# A nanobody against a DUF4242 domain-containing protein

The nanobody covered a helix and neighbouring loops on a DUF4242 domain-containing protein from Burkholderiales, a surface that mixed polar and charged side chains with a nonpolar patch. All structures and outcomes described here came from computation, not from experiment.

Target: MAQQRFVIEREIPGASQMSAEQLRDASRKSNAVLKSMGTDIQWVQSYVAGDKIYCVYNATSESLIREHAQKSGFPANRITPVAAMLDPTTAFNSK

Starting nanobody: QVQLQESGGGLVQAGGSLRLSCAASGNSSSFNVVGWYRQAPGKEREFVAAITNKGKTYYADSVKGRFTISRDNAKNTVYLQMNSLKPEDTAVYYCASAYGVYWGQGTQVTVSS

Co-folded model of the target and the binder:
Amino acid sequence: MAQQRFVIEREIPGASQMSAEQLRDASRKSNAVLKSMGTDIQWVQSYVAGDKIYCVYNATSESLIREHAQKSGFPANRITPVAAMLDPTTAFNSK
Amino acid sequence: QVQLQESGGGLVQAGGSLRLSCAASGNSSSFNVVGWYRQAPGKEREFVAAITNKGKTYYADSVKGRFTISRDNAKNTVYLQMNSLKPEDTAVYYCASAYGVYWGQGTQVTVSS
């Protein structure tokens, strides 16, 4: 089954005021849930900004993203499939 | 470890008031942001209110003007004053740290019409 990348927006009032300890504990909980769910879902990276956490995951379906959120107790307010990834090296891609 | 204990729930008639408390144990940095959530039967858990260690507050639209969150940092306790209660406020109320890593056991709030 093909993996797809997703951006998840999580509305977390006060997210940017969370302590390093709070972020570590949240990360540990996410990892424990992902371990129980197997290899069809992977956490790539997350960005804490303002009152949101923007999470990047690979998964074979959007429903796995929702399952992870339910098991973690984390919100998944918006889940958007990634159409493209860009970085400075994209300027040098040949078609 | 972080432990959270809610209290103050109960049965109240519509228009009434309740004050919930969330007593927390652990390092104070574990409580920089603390929130209240609620879950009614058959519904997903929803955000109610949150407060930062500096006193900034956040409210769900459905409770603005009726609920007030506050904290006493010396007691490691967060409070939710709920006024003008409505039957739709009936739920189990949970306090949470680290946006749901640590949850209390919950306290039932029932608002009768």
């Amino acid at each position: 089954m093909a993996q797809q990348r997703f951006v998840i927006e999580r509305e977390i009032p006060g997210a940017s005021q969370m302590s390093a300890e709070q972020l570590r504990d949240a990360s540990r909980k996410s990892n424990a849930v992902l371990k129980s769910m197997g290899t069809d879902i992977q956490w790539v990276q997350s960005y804490v900004a303002g009152d949101k956490i923007y999470c990047v995951y690979n998964a074979t379906s959007e429903s796995l993203i929702r399952e992870h959120a339910q098991k973690s107790g984390f919100p998944a307010n918006r889940i958007t499939p990634v159409a493209a990834m860009l970085d400075p090296t994209t300027a040098f891609n040949s078609k | 470890q972080v432990q959270l204990q809610e209290s103050g729930g109960g049965l109240v008639q519509a228009g009434g008031s309740l004050r919930l408390s969330c007593a927390a144990s652990g390092n104070s940095s574990s409580f920089n942001v603390v929130g209240w959530y609620r879950q009614a039967p058959g519904k997903e858990r929803e955000f109610v209110a949150a407060i930062t260690n500096k006193g900034k507050t956040y409210y769900a639209d459905s409770v603005k003007g009726r609920f007030t969150i506050s904290r006493d940092n010396a007691k490691n306790t967060v409070y939710l004053q709920m006024n003008s209660l409505k039957p739709e406020d009936t739920a189990v109320y949970y306090c949470a740290s680290a946006y749901g890593v640590y949850w209390g056991q919950g306290t039932q709030v029932t608002v009768s019409s």

Numbering is sequential along each chain. The binder's CDR1 met target S19, E21 and Q22, CDR2 lay against target P13, G14 and Q17, and CDR3 reached target I12, M18, I53 and F74. Substitutions were all in the binder, and each mutant was compared with the incumbent, the best design so far.

## 1. S30R and Y99M

S30R with Y99M gave a large predicted gain and became the incumbent. In CDR1, serine had hydrogen-bonded to target E21; the longer, positive arginine packed there and formed a salt bridge with target D25, despite nearby target R24 and R28. In CDR3, flexible methionine kept tyrosine's contacts with target I12, M18, A26, I53 and F74. Either substitution could have contributed.

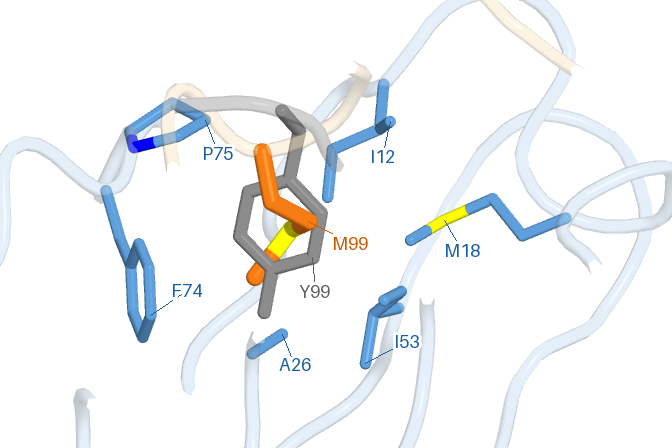
Y99M beside target I12, M18, I53 and F74, with the old side chain gray, the new one orange and target residues blue. Dashes in these pictures mark polar contacts in a single prediction; the text counts only contacts that most of the models share.

## 2. R30H, S97V, M99Y and Y102H

The predicted effect of R30H, S97V, M99Y and Y102H was strongly negative. H30 replaced the salt bridge to target D25 with a hydrogen bond, and H102 stopped packing on that aspartate. Y99 lost target M18, A26 and I53, although tyrosine had reached them in the starting design. Position 97 remained peripheral.

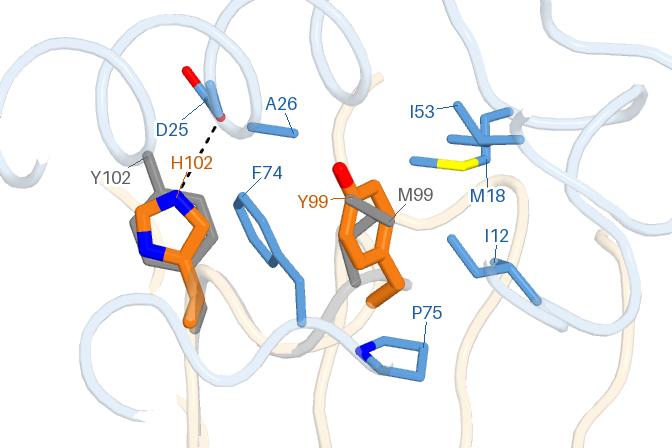
M99Y and Y102H near target I12, D25 and F74.

## 3. F31Y and V33I

F31Y with V33I was predicted to be highly deleterious. Both CDR1 side chains grew, yet Y31 still only grazed target Q22, and I33 kept valine's contacts. Elsewhere, binder N32 and Y58 lost hydrogen bonds to target Q22 and D51, respectively, suggesting a shift in fit.

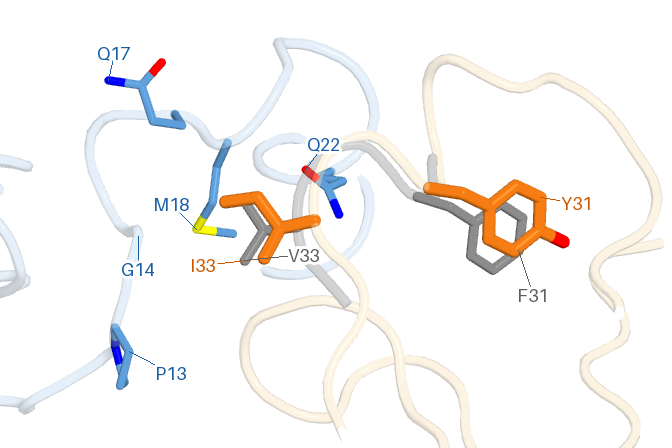
V33I and F31Y near target G14, Q17, M18 and Q22.

## 4. N32R and Y58D

N32R and Y58D brought a large predicted loss. R32 stayed against target S19 but lacked the backbone hydrogen bond with target Q22. In CDR2, tyrosine had covered target P13 and G14 and hydrogen-bonded to target D51. The short, acidic aspartate retained only P13, plausibly a poor substitute for a broad ring.

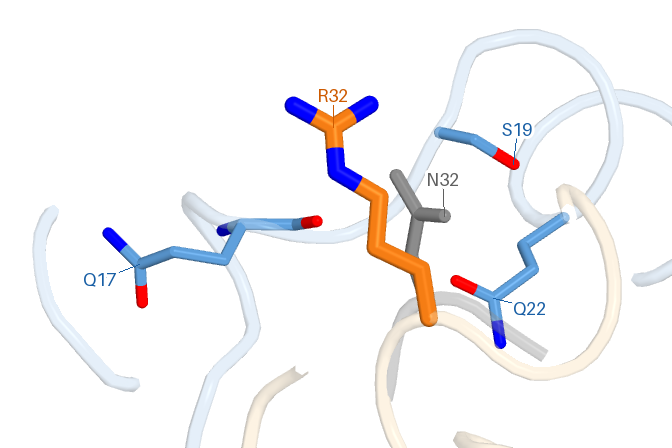
N32R near target Q17, S19 and Q22.

## 5. R30T, V33L, Y58K and V101F

Together, R30T, V33L, Y58K and V101F were expected to reduce affinity sharply. No reliable binding pose emerged, so the cause could not be located. The substitutions removed the arginine that paired with target D25 and the ring over target P13, and enlarged valines that had rested on target M18 and A26.

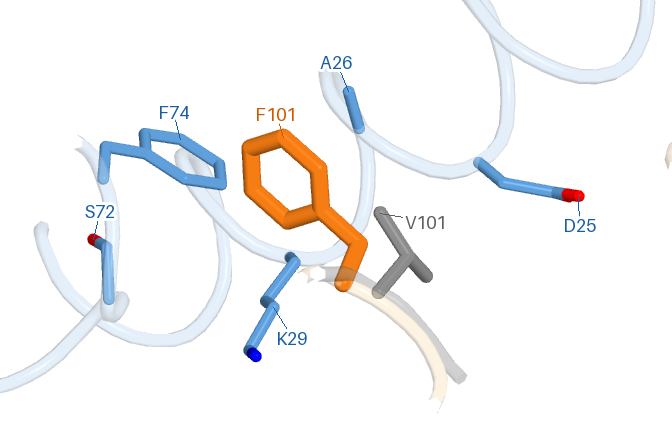
V101F, laid onto the earlier design's pose, near target D25, A26, K29 and F74.

## 6. R30T and N32L

For R30T with N32L, the predicted effect was markedly negative. Short, neutral threonine made no stable contact, giving up the salt bridge to target D25. L32 packed on target S19 and Q22, but the backbone hydrogen bond with Q22 disappeared. Nonpolar packing apparently did not compensate.

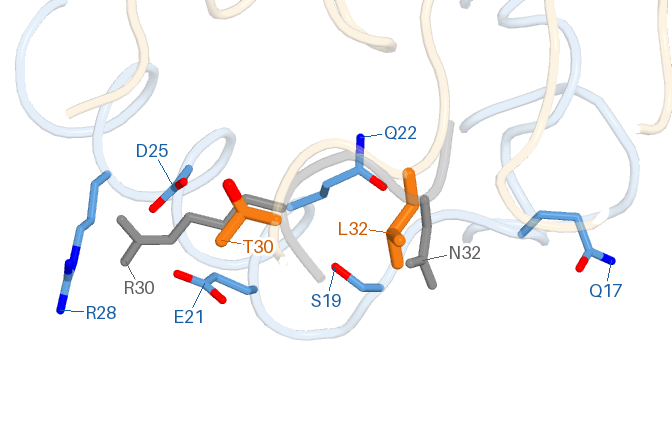
R30T and N32L near target S19, E21, Q22 and D25.

## 7. V33A and M99L

A large predicted loss followed V33A and M99L, and the complex could not be modelled with confidence. Alanine offered less surface than the valine that had covered target G14, Q17 and M18. Branched leucine may have fitted around target I12 and F74 less well than methionine, but this was not tested alone.

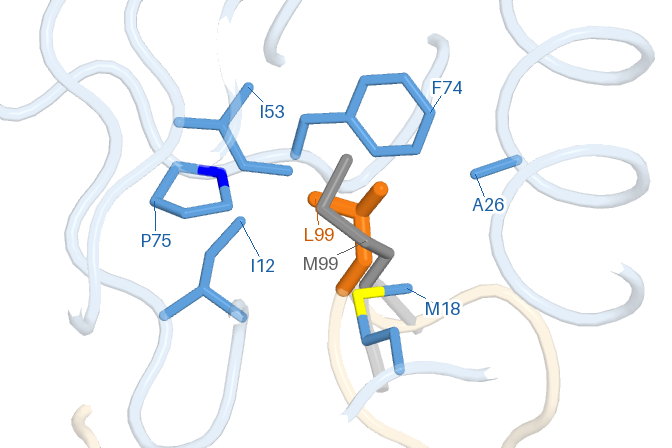
M99L near target I12, M18, I53 and F74.

## 8. V33I and A98N

V33I paired with A98N was predicted to be strongly deleterious, leaving no dependable pose. Both original residues had packed on target M18. A polar amide beside that methionine may have been unfavorable, although the isoleucine could also have contributed.

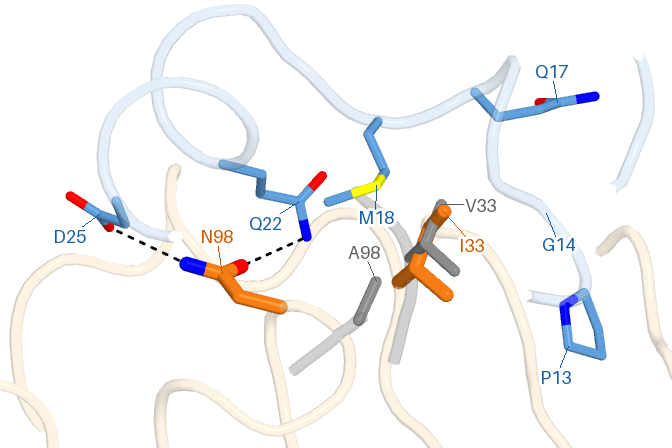
V33I and A98N near target Q17, M18 and Q22.

## 9. N32I and K54G

N32I with K54G was expected to reduce affinity. I32 kept target S19 but lost the backbone hydrogen bond with target Q22, as arginine and leucine had. In CDR2, glycine removed a lysine that had only brushed target Q17.

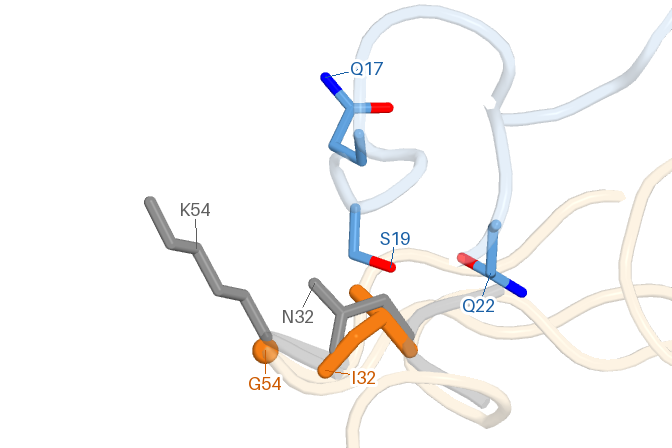
N32I and K54G near target Q17, S19 and Q22.

## 10. S29G, N53G, Y58W and G100I

S29G, N53G, Y58W and G100I produced a large predicted loss, which their own contacts did not explain. W58 matched tyrosine at target P13, G14 and D51, backbone bonds at binder positions 29 and 100 persisted, and position 53 made no lasting contact. Binder N32, however, exchanged target S19 and Q22 for the backbone of target Q17.

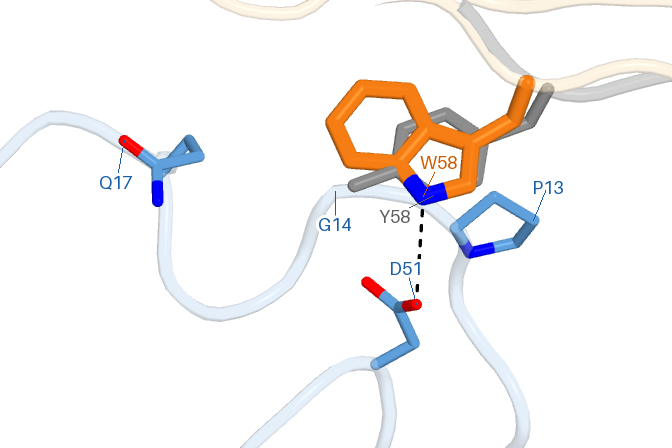
Y58W near target P13, G14, Q17 and D51.

## 11. V33T and Y102F

The predicted effect of V33T and Y102F was heavily negative, with no trustworthy pose. Threonine put a hydroxyl where valine had packed on target M18, while phenylalanine removed one from a CDR3 residue that had hydrogen-bonded to target D25. Either polarity change might have mattered.

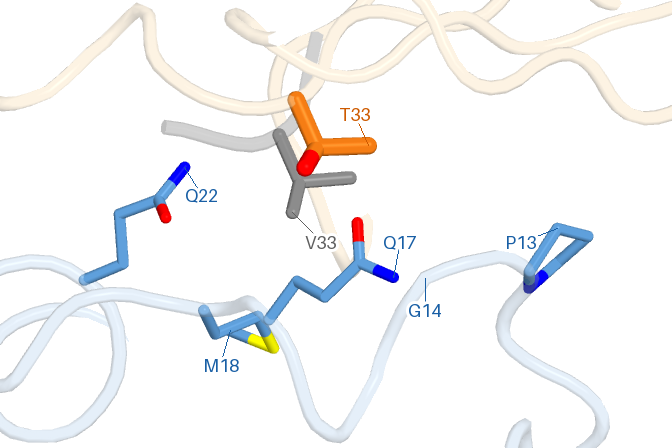
V33T near target G14, Q17 and M18.

## 12. S28I, F31Y, V33I and A98P

S28I, F31Y, V33I and A98P were predicted to be beneficial, and this mutant became the incumbent. Y31 now packed on target E21 and Q22 and hydrogen-bonded to target D25, while binder R30 moved its salt bridge to E21. I33 and P98 kept their predecessors' contacts, and I28 had no stable partner.

F31Y and V33I alone had fared poorly in mutant 3, so the difference lay in adding S28I, A98P or both. Proline's rigid ring may have favored a suitable loop shape.

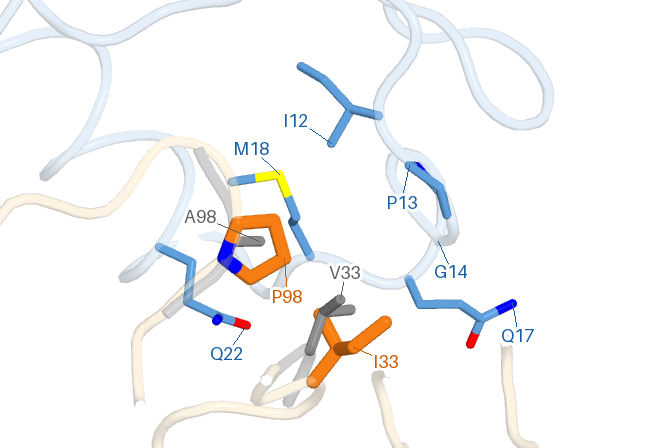
V33I and A98P near target G14, Q17, M18 and Q22.

## 13. Y31F and P98A

The reversions Y31F and P98A gave a large predicted loss. Lacking the hydroxyl that could bond to target D25, F31 had no stable contact. A98 still packed on target M18, but binder N32 lost its bond with target Q22. Keeping I28 and I33 was therefore insufficient.

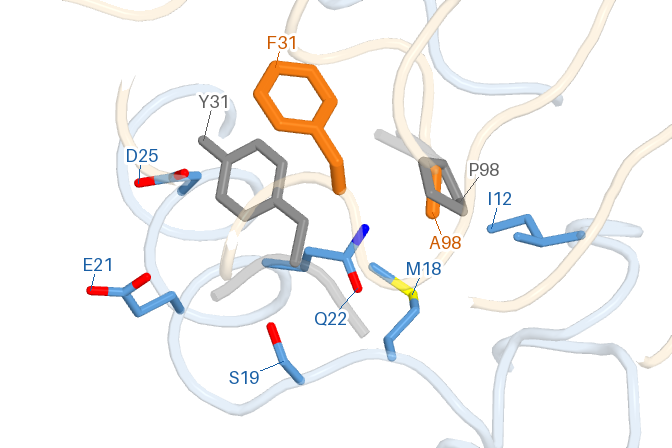
P98A and Y31F near target M18, E21, Q22 and D25.

## 14. T52I and Y58P

T52I with Y58P was expected to reduce affinity greatly. I52 packed on target Q17 as threonine had, but compact proline lost tyrosine's contacts with target P13, G14 and Q17. Binder I33 also left Q17. The missing aromatic ring seemed the likelier cause.

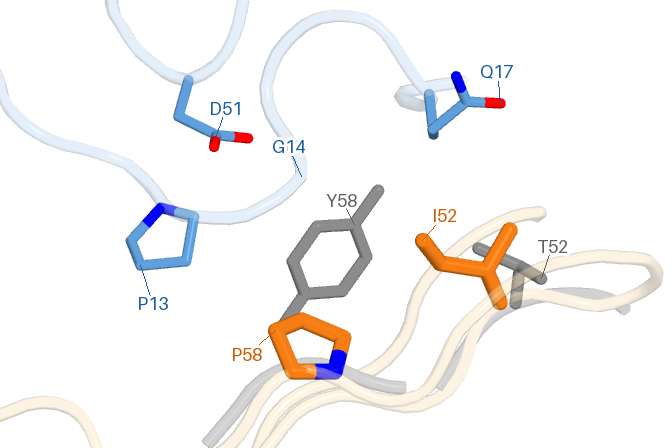
Y58P and T52I near target P13, G14 and Q17.

## 15. Y31H, Y58P, P98L and G100W

Y31H, Y58P, P98L and G100W were predicted to be severely deleterious, and the binder's placement became uncertain. The mutant removed the tyrosines facing target D25 and P13 and added bulk where the incumbent had met target M18 and K29. These effects could not be separated.

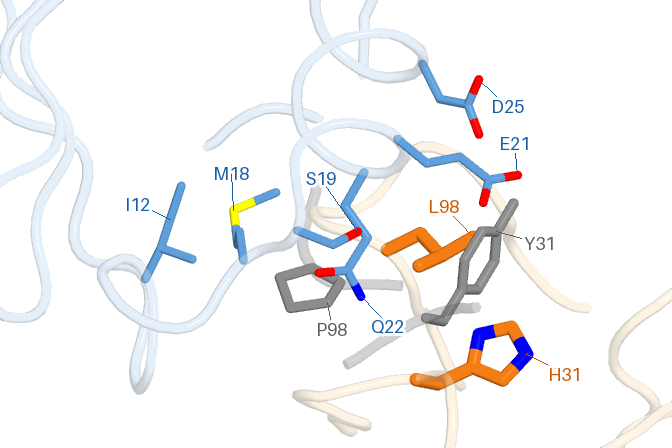
Y31H and P98L near target M18, E21, Q22 and D25.

## 16. R30T and Y31R

R30T with Y31R led to a large predicted loss. R31 took over the salt bridge to target E21, but T30 made no stable contact, and tyrosine's interactions with target Q22 and D25 vanished. Binder N32 and S97 also lost hydrogen bonds to Q22. The charge pair alone was apparently not enough.

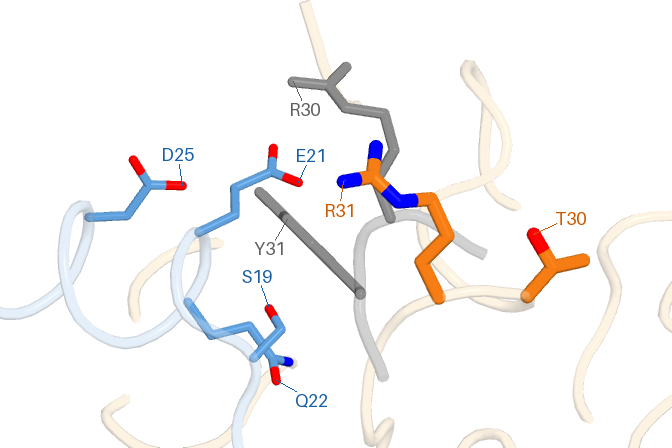
Y31R and R30T near target S19, E21, Q22 and D25.

## 17. R30Q and N32Y

For R30Q and N32Y, the predicted effect was strongly negative. Neutral Q30 lost target S19 and E21. Y32 took over binder Y31's contacts with target Q22 and D25 but gave up asparagine's hydrogen bonds with target Q17 and Q22, suggesting that CDR1 had slipped along the helix.

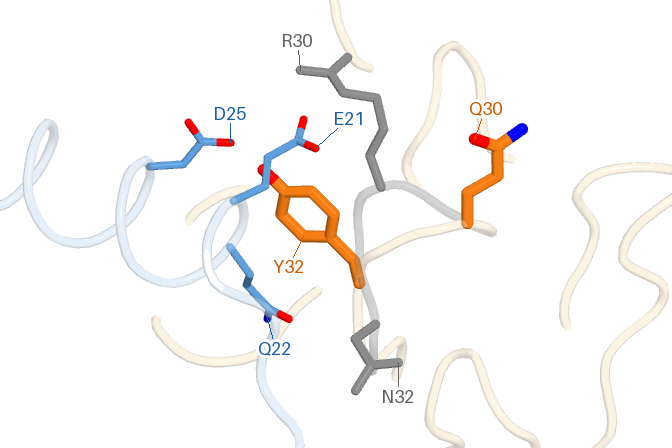
N32Y and R30Q near target E21, Q22 and D25, with the old binder laid onto the new pose.

## 18. R30H and Y31H

R30H with Y31H was expected to reduce affinity. H30 kept its contacts with target S19 and E21, except for the salt bridge. H31 packed on target Q22 but no longer reached E21 or D25. Shorter and mostly uncharged, histidine appeared to be only a partial replacement at each position.

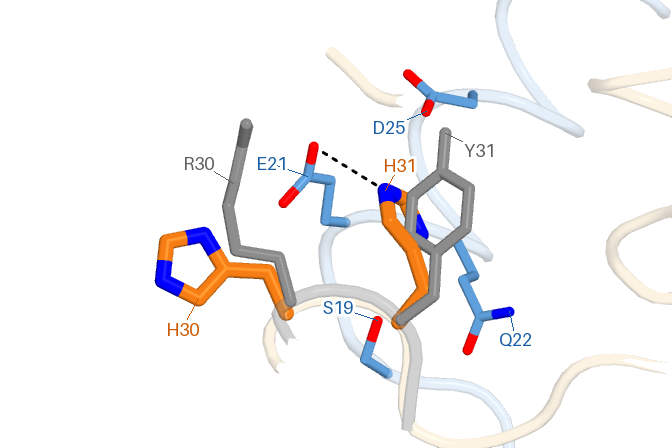
Y31H and R30H near target S19, E21, Q22 and D25.

## What the predictions favored

Mutant 12 was the best design overall, with a confidently modelled interface and a large predicted gain over the start. It carried S28I, S30R, F31Y, V33I, A98P and Y99M.

Final nanobody: QVQLQESGGGLVQAGGSLRLSCAASGNISRYNIVGWYRQAPGKEREFVAAITNKGKTYYADSVKGRFTISRDNAKNTVYLQMNSLKPEDTAVYYCASPMGVYWGQGTQVTVSS

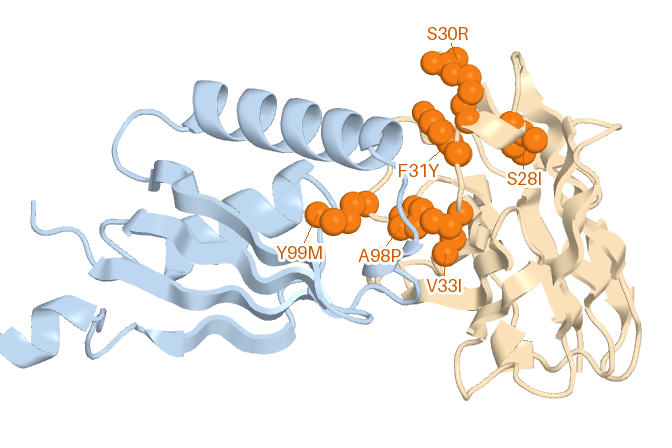
The final complex, with the target pale blue, the binder pale orange and side chains that differ from the start as orange spheres.

Against the target's acidic helix, the predictions favored a long, positive arginine at binder position 30 for E21 and, alongside I28 and P98, tyrosine at 31 for D25. Binder N32 and S97 supplied hydrogen bonds with target Q22. On the nonpolar side, they favored valine or isoleucine at 33 and compact proline at 98 against target M18, with flexible methionine at 99 against target I12, I53 and F74. Binder F47 and Y58 laid aromatic rings on target P13.

The predictions disfavored mutants that removed the charge at binder position 30, replaced N32, shrank Y58 or put polar side chains against target M18. Because substitutions always came in groups, these preferences remained inferences, and the same side chain could fare differently with different neighbours.